# An antibody Fv against an ArsR family regulator

A glutamate on a loop, just past the end of a helix, is the landmark of this site on an ArsR family transcriptional regulator from Alphaproteobacteria. The binder is an antibody Fv, with its heavy and light chains each numbered sequentially. All structures and outcomes here are model predictions, and experiments might show something different.

Target sequence: MICLPEASEHRLRQLKAIASDVRLTVLEWLKDPRTNFPNQKTEDPAKIGVCVTLIAAKAEISQPTASRHLEILKNSDFVKIRKIHSWSFYSRNEDAIKEFSRWLSINV

Starting binder: VH: EVQLVESGGGLIQPGGSLRLSCAASGFTFSRYNMSWVRQAPGKGLEWVSVIGIFSSTSYADSVKGRFTISRDNSKNTLYLQMSSLRAEDTAVYYCARSDQGAFDYWGQGTMVTVSS VL: DIQMTQSPFTLSASVGDRVTITCRASQSIDNSLNWYQQKPGKAPKLLIYAADNLQSGVPSRFSGSESGTDFTLTISSLQPEDFATYYCQQYYGGIRTFGQGTKVEIK

Predicted starting complex, target first:
Amino acid sequence: MICLPEASEHRLRQLKAIASDVRLTVLEWLKDPRTNFPNQKTEDPAKIGVCVTLIAAKAEISQPTASRHLEILKNSDFVKIRKIHSWSFYSRNEDAIKEFSRWLSINV
Amino acid sequence: EVQLVESGGGLIQPGGSLRLSCAASGFTFSRYNMSWVRQAPGKGLEWVSVIGIFSSTSYADSVKGRFTISRDNSKNTLYLQMSSLRAEDTAVYYCARSDQGAFDYWGQGTMVTVSS
Amino acid sequence: DIQMTQSPFTLSASVGDRVTITCRASQSIDNSLNWYQQKPGKAPKLLIYAADNLQSGVPSRFSGSESGTDFTLTISSLQPEDFATYYCQQYYGGIRTFGQGTKVEIK
Repeated sequence: MICLPEASEHRLRQLKAIASDVRLTVLEWLKDPRTNFPNQKTEDPAKIGVCVTLIAAKAEISQPTASRHLEILKNSDFVKIRKIHSWSFYSRNEDAIKEFSRWLSINV
Repeated sequence: EVQLVESGGGLIQPGGSLRLSCAASGFTFSRYNMSWVRQAPGKGLEWVSVIGIFSSTSYADSVKGRFTISRDNSKNTLYLQMSSLRAEDTAVYYCARSDQGAFDYWGQGTMVTVSS
Repeated sequence: DIQMTQSPFTLSASVGDRVTITCRASQSIDNSLNWYQQKPGKAPKLLIYAADNLQSGVPSRFSGSESGTDFTLTISSLQPEDFATYYCQQYYGGIRTFGQGTKVEIK
């Protein structure tokens, strides 16, 4: 059984997660991962998600910096992580993004 | 159509300063990393600098501390501020759009000559 | 620093020839290698990215391959417009390094 955080704390986390040009841009890129990351060959980016190293390279930021941004997005539920051996792959959590968008339109 | 147009080249004496500009059009400038690449007369290509979409910068060792790359997204313009110029900085300077480490579009270059 | 050793420096060939140009990296760079063509007085043009991906608009006679730290550009049947200088470029780890170039000349 997983204990979820309090709803108001989670909403603040979600709002803070998208208050970043880097994180908004990463979410946008992950809408079309085949087009945005054509150099990912070993794992289909549309199925598995995009490797953190390629996100870092596209943004011209360090891999630790990219990992920190992706962790913030993951903790807000906007991205999912899939680990294959030593590699981490990130994709959009469309259900959570859609739910947040509805919440925003009603409450803000 | 993607266009990159460099300007600001010319003849300068050693120790001098010069600022290059690159006017970009035909794409969303703020969404691309941008680079300078140079080529000395009769020589090969040498990467100079890159600026990311979030304004992170990297430089080749040969220019570190003397050159500063910058961008103005409101003007769709890339800059290279060059100072403490040396004869070996003589080259055609190309503005290039960068994506995933590849330079997919290039300007036609502007010539910088450093000579007494 | 990652050094790229490109060979040959100059290559003479005839129209229709199969041409092979090699770059060797001083260390492993994964597939972080691009190929460019440059004609005299012109800016370089991207041909191949990520070792073996053909850039849009580039003829299919161009191909790239890798084996370990050796990268190869192949032109399967040389055309008159292919006489140019070719450069490899690595981008592993954020620093970009070009090979010294290979001039392909008419025989």

## Around target K58 and E60

Does heavy N33S, in CDR-H1, affect how the binder binds the target?

Result: It seems to, as predicted binding weakens. Heavy N33 hydrogen-bonds to the backbone of target K58 and rests against target E60. Serine only grazes them, probably because it is too short to make the same contacts in this pose.

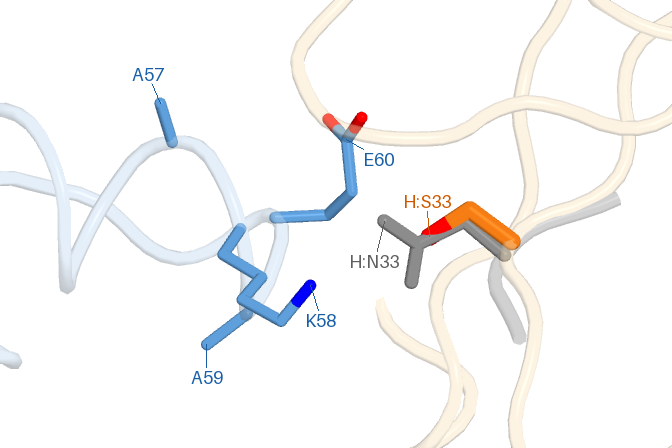
Heavy N33S near target K58 and E60, with the old side chain gray, the new one orange and target residues blue. In every panel, a dashed line is a polar contact in that particular model; the text follows the consensus of the predictions, so the two can differ.

Is heavy G52S, in CDR-H2, harmful or helpful to the complex?

Result: Harmful, the prediction says. Glycine hardly reaches target A59 and E60, whereas serine presses against E60. Light N31 gains contact with target N39, but heavy I53 leaves target W29. Even a small side chain here may displace the loop.

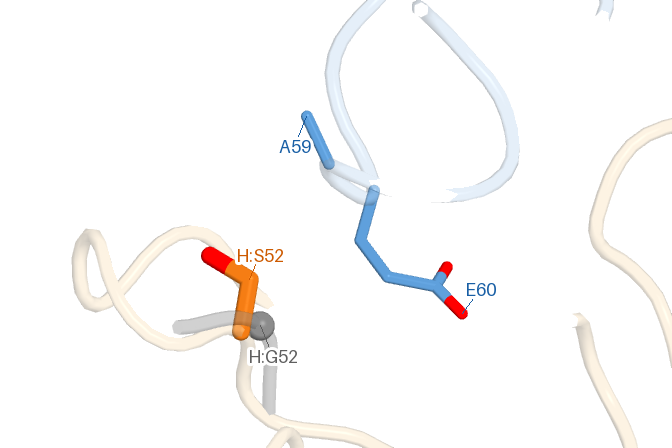
Heavy G52S beside target A59 and E60.

Relative to the running best, would heavy N33S with heavy Q100I be expected to raise or lower binding?

Result: Raise it, most likely. Heavy S33 again only grazes target K58 and E60. In CDR-H3, Q100 hydrogen-bonds to target N39 and leans on K58; isoleucine gives up the bond but lies against target F37, N39 and K58. Since N33S alone loses ground, the gain probably comes from isoleucine, whose hydrocarbon suits an aromatic ring and a lysine's long stem. Both replacements enter the running best.

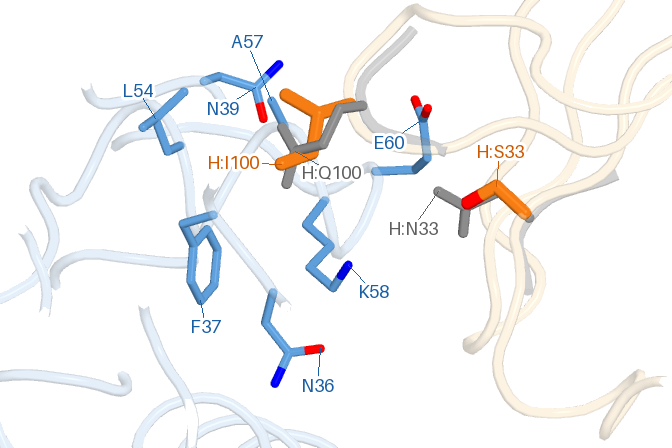
Heavy Q100I and N33S with target F37, N39, K58 and E60.

## Charged contacts and the helical patch

True or false: heavy R31W, heavy S33P and light Y49R together would favor binding.

Result: False; they are predicted to disfavor it strongly. In CDR-H1, R31 forms a salt bridge with target E28, which tryptophan can only lie against, while proline at 33 comes closer to target E60 than serine does. In the light framework, Y49 rests on target P38, which arginine scarcely reaches. The lost charge pair and lost ring contact are both plausible costs, but cannot be separated.

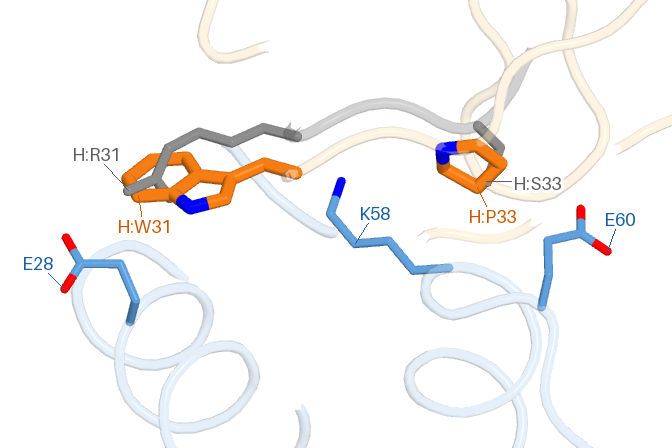
Heavy S33P and R31W near target E28, K58 and E60.

Suppose heavy F54R, heavy S56R and light Y49M were present. Would this become a poorer binder?

Result: Yes, a much poorer one by prediction, with no reliable placement on the target. In the running best's CDR-H2, F54 covers a helical patch of target D21, V22, T25 and A59, and S56 hydrogen-bonds to the target E60 backbone. Light Y49 sits on target P38. Long, charged arginines may fit this surface badly, though the new contacts are unknown.

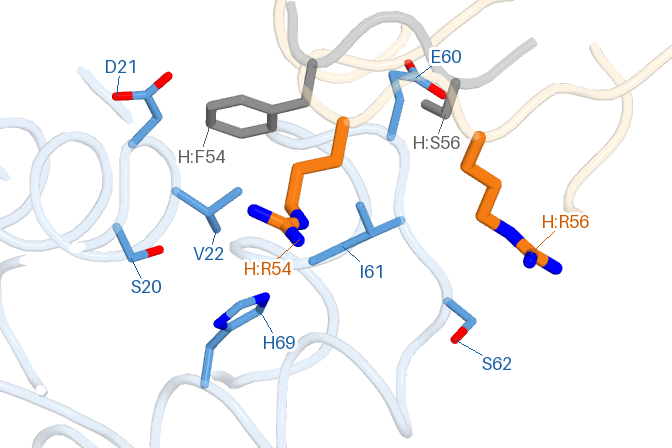
Heavy F54R and S56R with target D21, V22, E60 and I61.

After light R96S, in CDR-L3, how well does this binder bind?

Result: It is predicted to bind less well than before. Arginine forms a salt bridge with target E60, while the short, neutral serine makes no lasting contact. This lone replacement suggests that E60 benefits from a positive partner long enough to reach it.

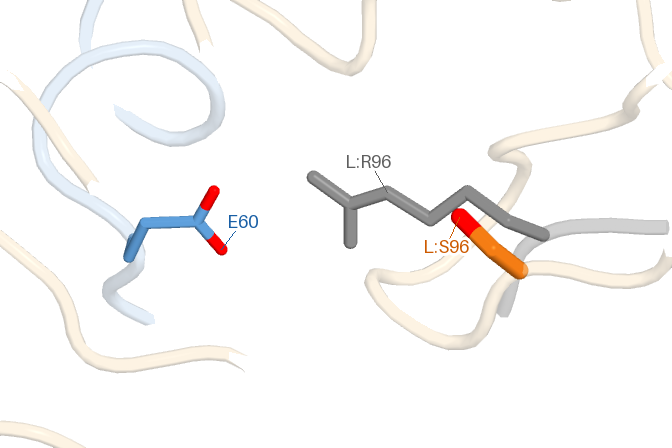
Light R96S beside target E60.

Do heavy G52D, heavy F54R and light Y49F together affect binding?

Result: They seem to: predicted binding weakens sharply, and no dependable pose emerges. The replacements put an acid where glycine brushes target A59 and E60, remove the ring from the helical patch, and take the hydroxyl off the ring touching target P38. Repulsion from E60 and loss of nonpolar contact are possible causes, neither tested alone.

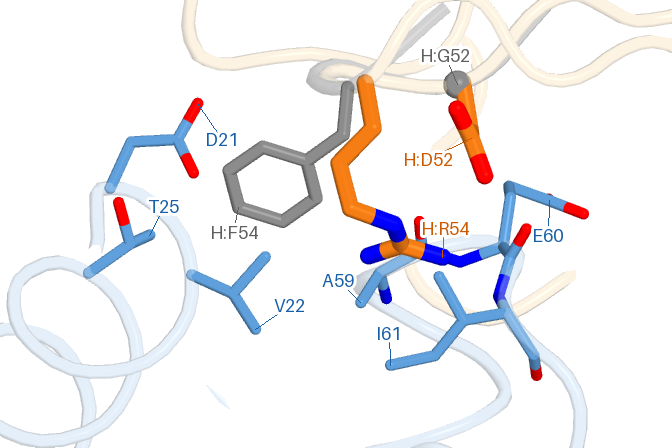
Heavy F54R and G52D, laid onto the earlier design's pose, near target D21, V22, T25, A59 and E60.

## CDR-H2 and its neighbors

Is heavy S56N harmful or helpful to the complex?

Result: Helpful, according to the prediction. Serine hydrogen-bonds to the backbone of target E60, and asparagine bonds to the backbones of both A59 and E60. Its longer amide side chain seems better matched to the exposed backbone where the helix ends. S56N joins the running best.

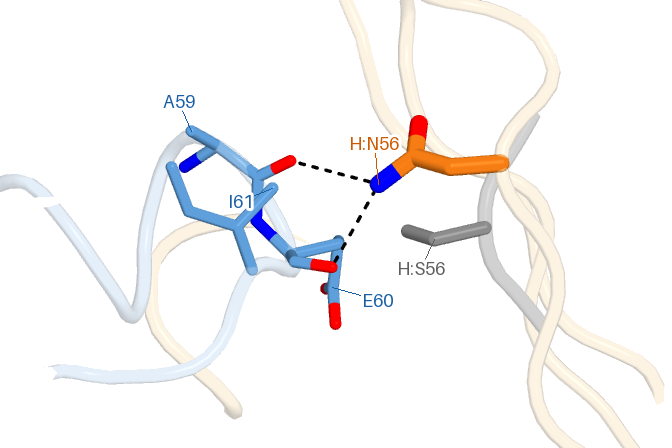
Heavy S56N beside target A59, E60 and I61.

Would heavy F54I, heavy A102T and light D30K together be expected to raise or lower binding?

Result: Lower it, most likely by a lot. Isoleucine at 54 touches target V22 and I61 but leaves D21, T25 and A59. Heavy 102 in CDR-H3 and light 30 in CDR-L1 make no stable contact before or after.

Elsewhere, heavy I53 moves from target W29 to V22 and T25, and heavy R31 meets T25. Heavy N56 loses its bond to target A59, and heavy I100 leaves target N39. The shift suggests that a branched side chain cannot stand in for the flat ring, although the other replacements may contribute.

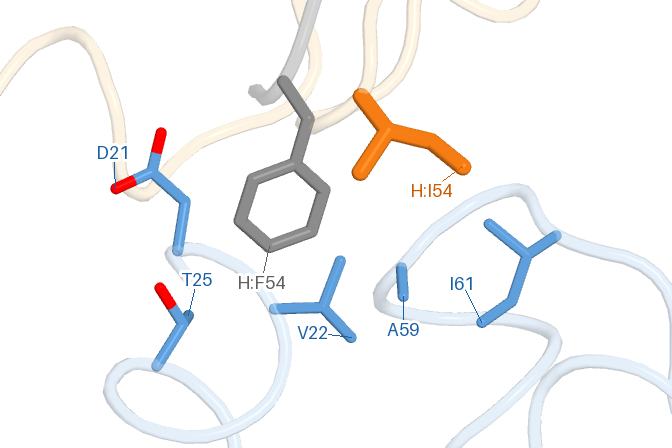
Heavy F54I against target D21, V22, T25, A59 and I61.

True or false: heavy G52A with heavy D99T would favor binding.

Result: False; predicted binding falls steeply, and the binder cannot be placed with confidence. Alanine adds a methyl where glycine skims target E60. In CDR-H3, threonine removes the charge with which D99 forms a salt bridge to target K58. Crowding, the missing charge or both could be responsible.

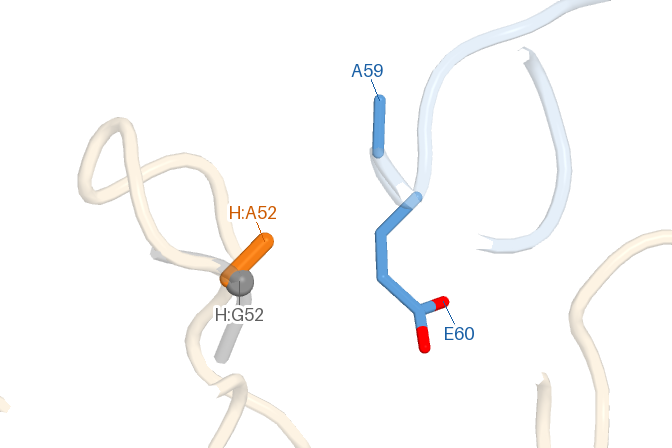
Heavy G52A beside target A59 and E60.

Suppose heavy G52S and light Y49F were present. Would this become a poorer binder?

Result: Yes, it is predicted to be poorer. Phenylalanine keeps the tyrosine's contacts with target P38 and N39. Serine again presses on target E60, and heavy N56 loses its bonds to the A59 and E60 backbone. G52S is the likelier cause, since it also loses ground alone.

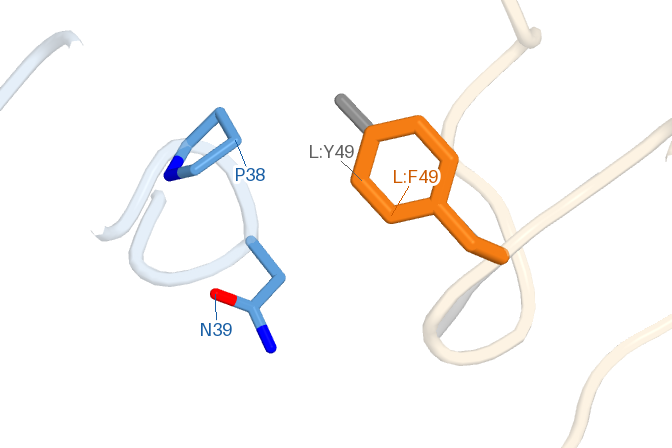
Light Y49F beside target P38 and N39.

## The light chain's loops and nearby heavy positions

After heavy S58N, heavy A102T and light G94I, how well does this binder bind?

Result: It is predicted to bind better than before. None of the old residues has a lasting target contact. Now heavy N58, in CDR-H2, hydrogen-bonds to the target E60 backbone, and light I94, in CDR-L3, lies against target I61 and S62. Heavy T102 just brushes target N39.

Heavy S33 also gains a hydrogen bond to target E60, light Y91 bonds to target N39, and light D30 meets target W87. An amide suits exposed backbone and isoleucine suits a nonpolar neighbor, but no replacement can be credited alone. All three are carried forward.

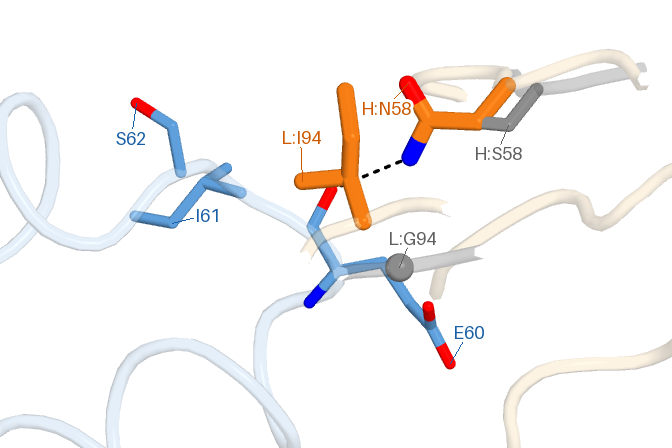
Light G94I and heavy S58N along target E60, I61 and S62.

Does light S32L, in CDR-L1, affect binding?

Result: It doesn't appear to, as predicted binding stays about level. Serine makes no stable contact, and leucine only skims target T53 and L54, probably burying too little surface to matter. The running best is unchanged.

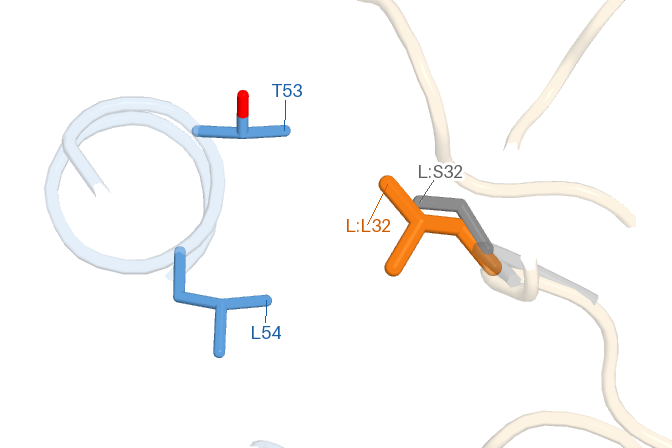
Light S32L near target T53 and L54.

Are heavy S55G, light S32L and light I95T together harmful or helpful?

Result: Neither; the prediction is roughly neutral. Heavy 55 in CDR-H2 and light 95 in CDR-L3 have no lasting contact either way, and light L32 grazes target L54. Heavy I100 gains contact with L54, while light A50 leaves target N39 and light Y91 loses its bond there. These changes may cancel, and none of the replacements is kept.

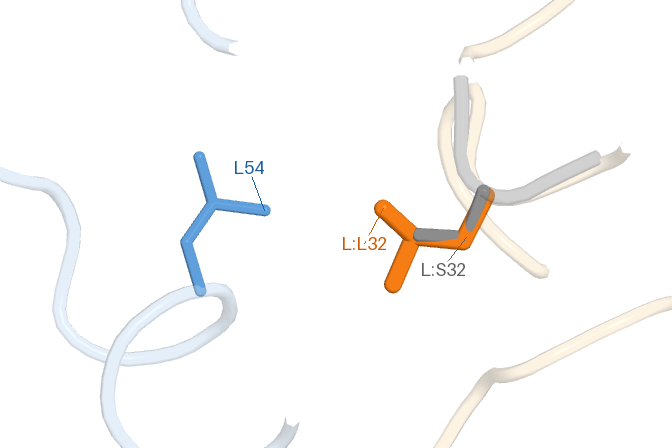
Light S32L near target L54.

Would heavy F54D, heavy N58I and light Y91F together be expected to raise or lower binding?

Result: Lower it, most likely by a wide margin. Of the helical patch, aspartate keeps only target V22, and it may be repelled by target D21. Heavy I58 and light F91, the latter in CDR-L3, lack the polar groups that bond to target E60 and N39, and only brush those residues.

Heavy S33 trades E60 for a bond to the target K58 backbone, heavy N56 loses its bond to target A59, and heavy R31 gains one to target T25. The cost is plausibly shared among the replacements.

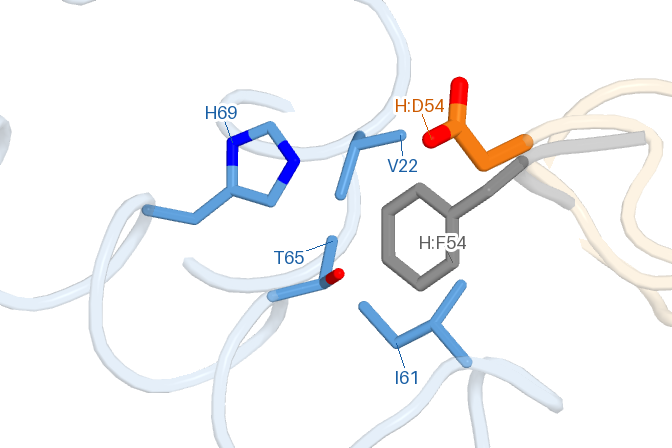
Heavy F54D with target V22, I61, T65 and H69, the old binder laid onto the new pose.

True or false: heavy V50Y, heavy F54Y and light A50L together would favor binding.

Result: False; they are predicted to disfavor it greatly, leaving no trustworthy pose. In the running best, heavy V50 in CDR-H2 touches target E60, heavy F54 covers the helical patch, and light A50 in CDR-L2 touches target N39. Every replacement is larger, so crowding is a reasonable guess, but there are no new contacts to confirm it.

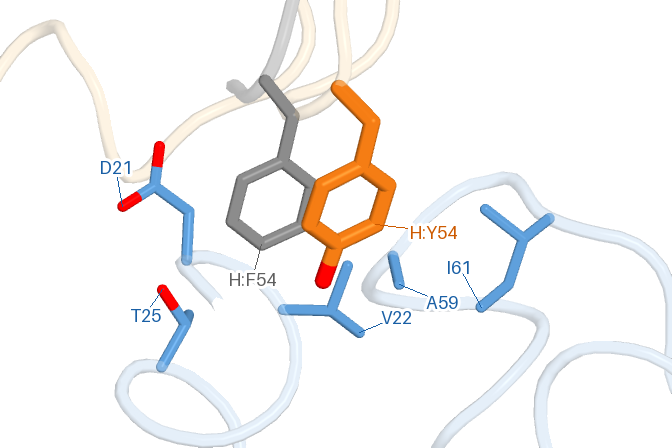
Heavy F54Y near target D21, V22, T25, A59 and I61.

## What this target wants

The overall best design carries heavy N33S, S56N, S58N, Q100I and A102T, plus light G94I. It is predicted to bind far better than the start, with a confidently modelled interface.

Final binder: VH: EVQLVESGGGLIQPGGSLRLSCAASGFTFSRYSMSWVRQAPGKGLEWVSVIGIFSNTNYADSVKGRFTISRDNSKNTLYLQMSSLRAEDTAVYYCARSDIGTFDYWGQGTMVTVSS VL: DIQMTQSPFTLSASVGDRVTITCRASQSIDNSLNWYQQKPGKAPKLLIYAADNLQSGVPSRFSGSESGTDFTLTISSLQPEDFATYYCQQYYGIIRTFGQGTKVEIK

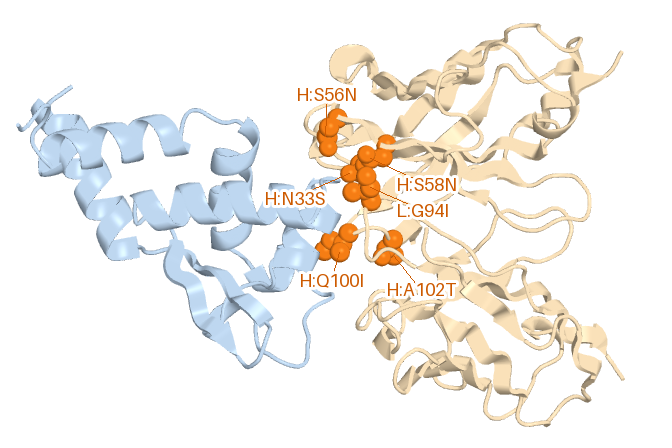
The whole final complex, target pale blue and binder pale orange, with side chains that differ from the start as orange spheres.

The predictions favor surrounding target E60 with complementary partners: arginine at light 96 for its charge, and asparagines at heavy 56 and 58 for its backbone. Heavy S33 adds a hydrogen bond in this design, though it is unfavorable when introduced alone. The favored designs also keep heavy D99 paired with target K58, and polar light Y91 and N53 bonded to target N39 and K41.

For nonpolar contact, the predictions favor phenylalanine at heavy 54 on the helical patch, isoleucine at heavy 100 against target F37 and K58, and isoleucine at light 94 beside target I61. Every design replacing heavy F54 fares far worse, although each carries other replacements too.

The predictions argue against adding a side chain at heavy 52, removing the charged partners of target E60 and K58, and, less certainly, enlarging heavy V50 or light A50. A new contact that merely grazes the target, as leucine at light 32 does, brings no predicted gain.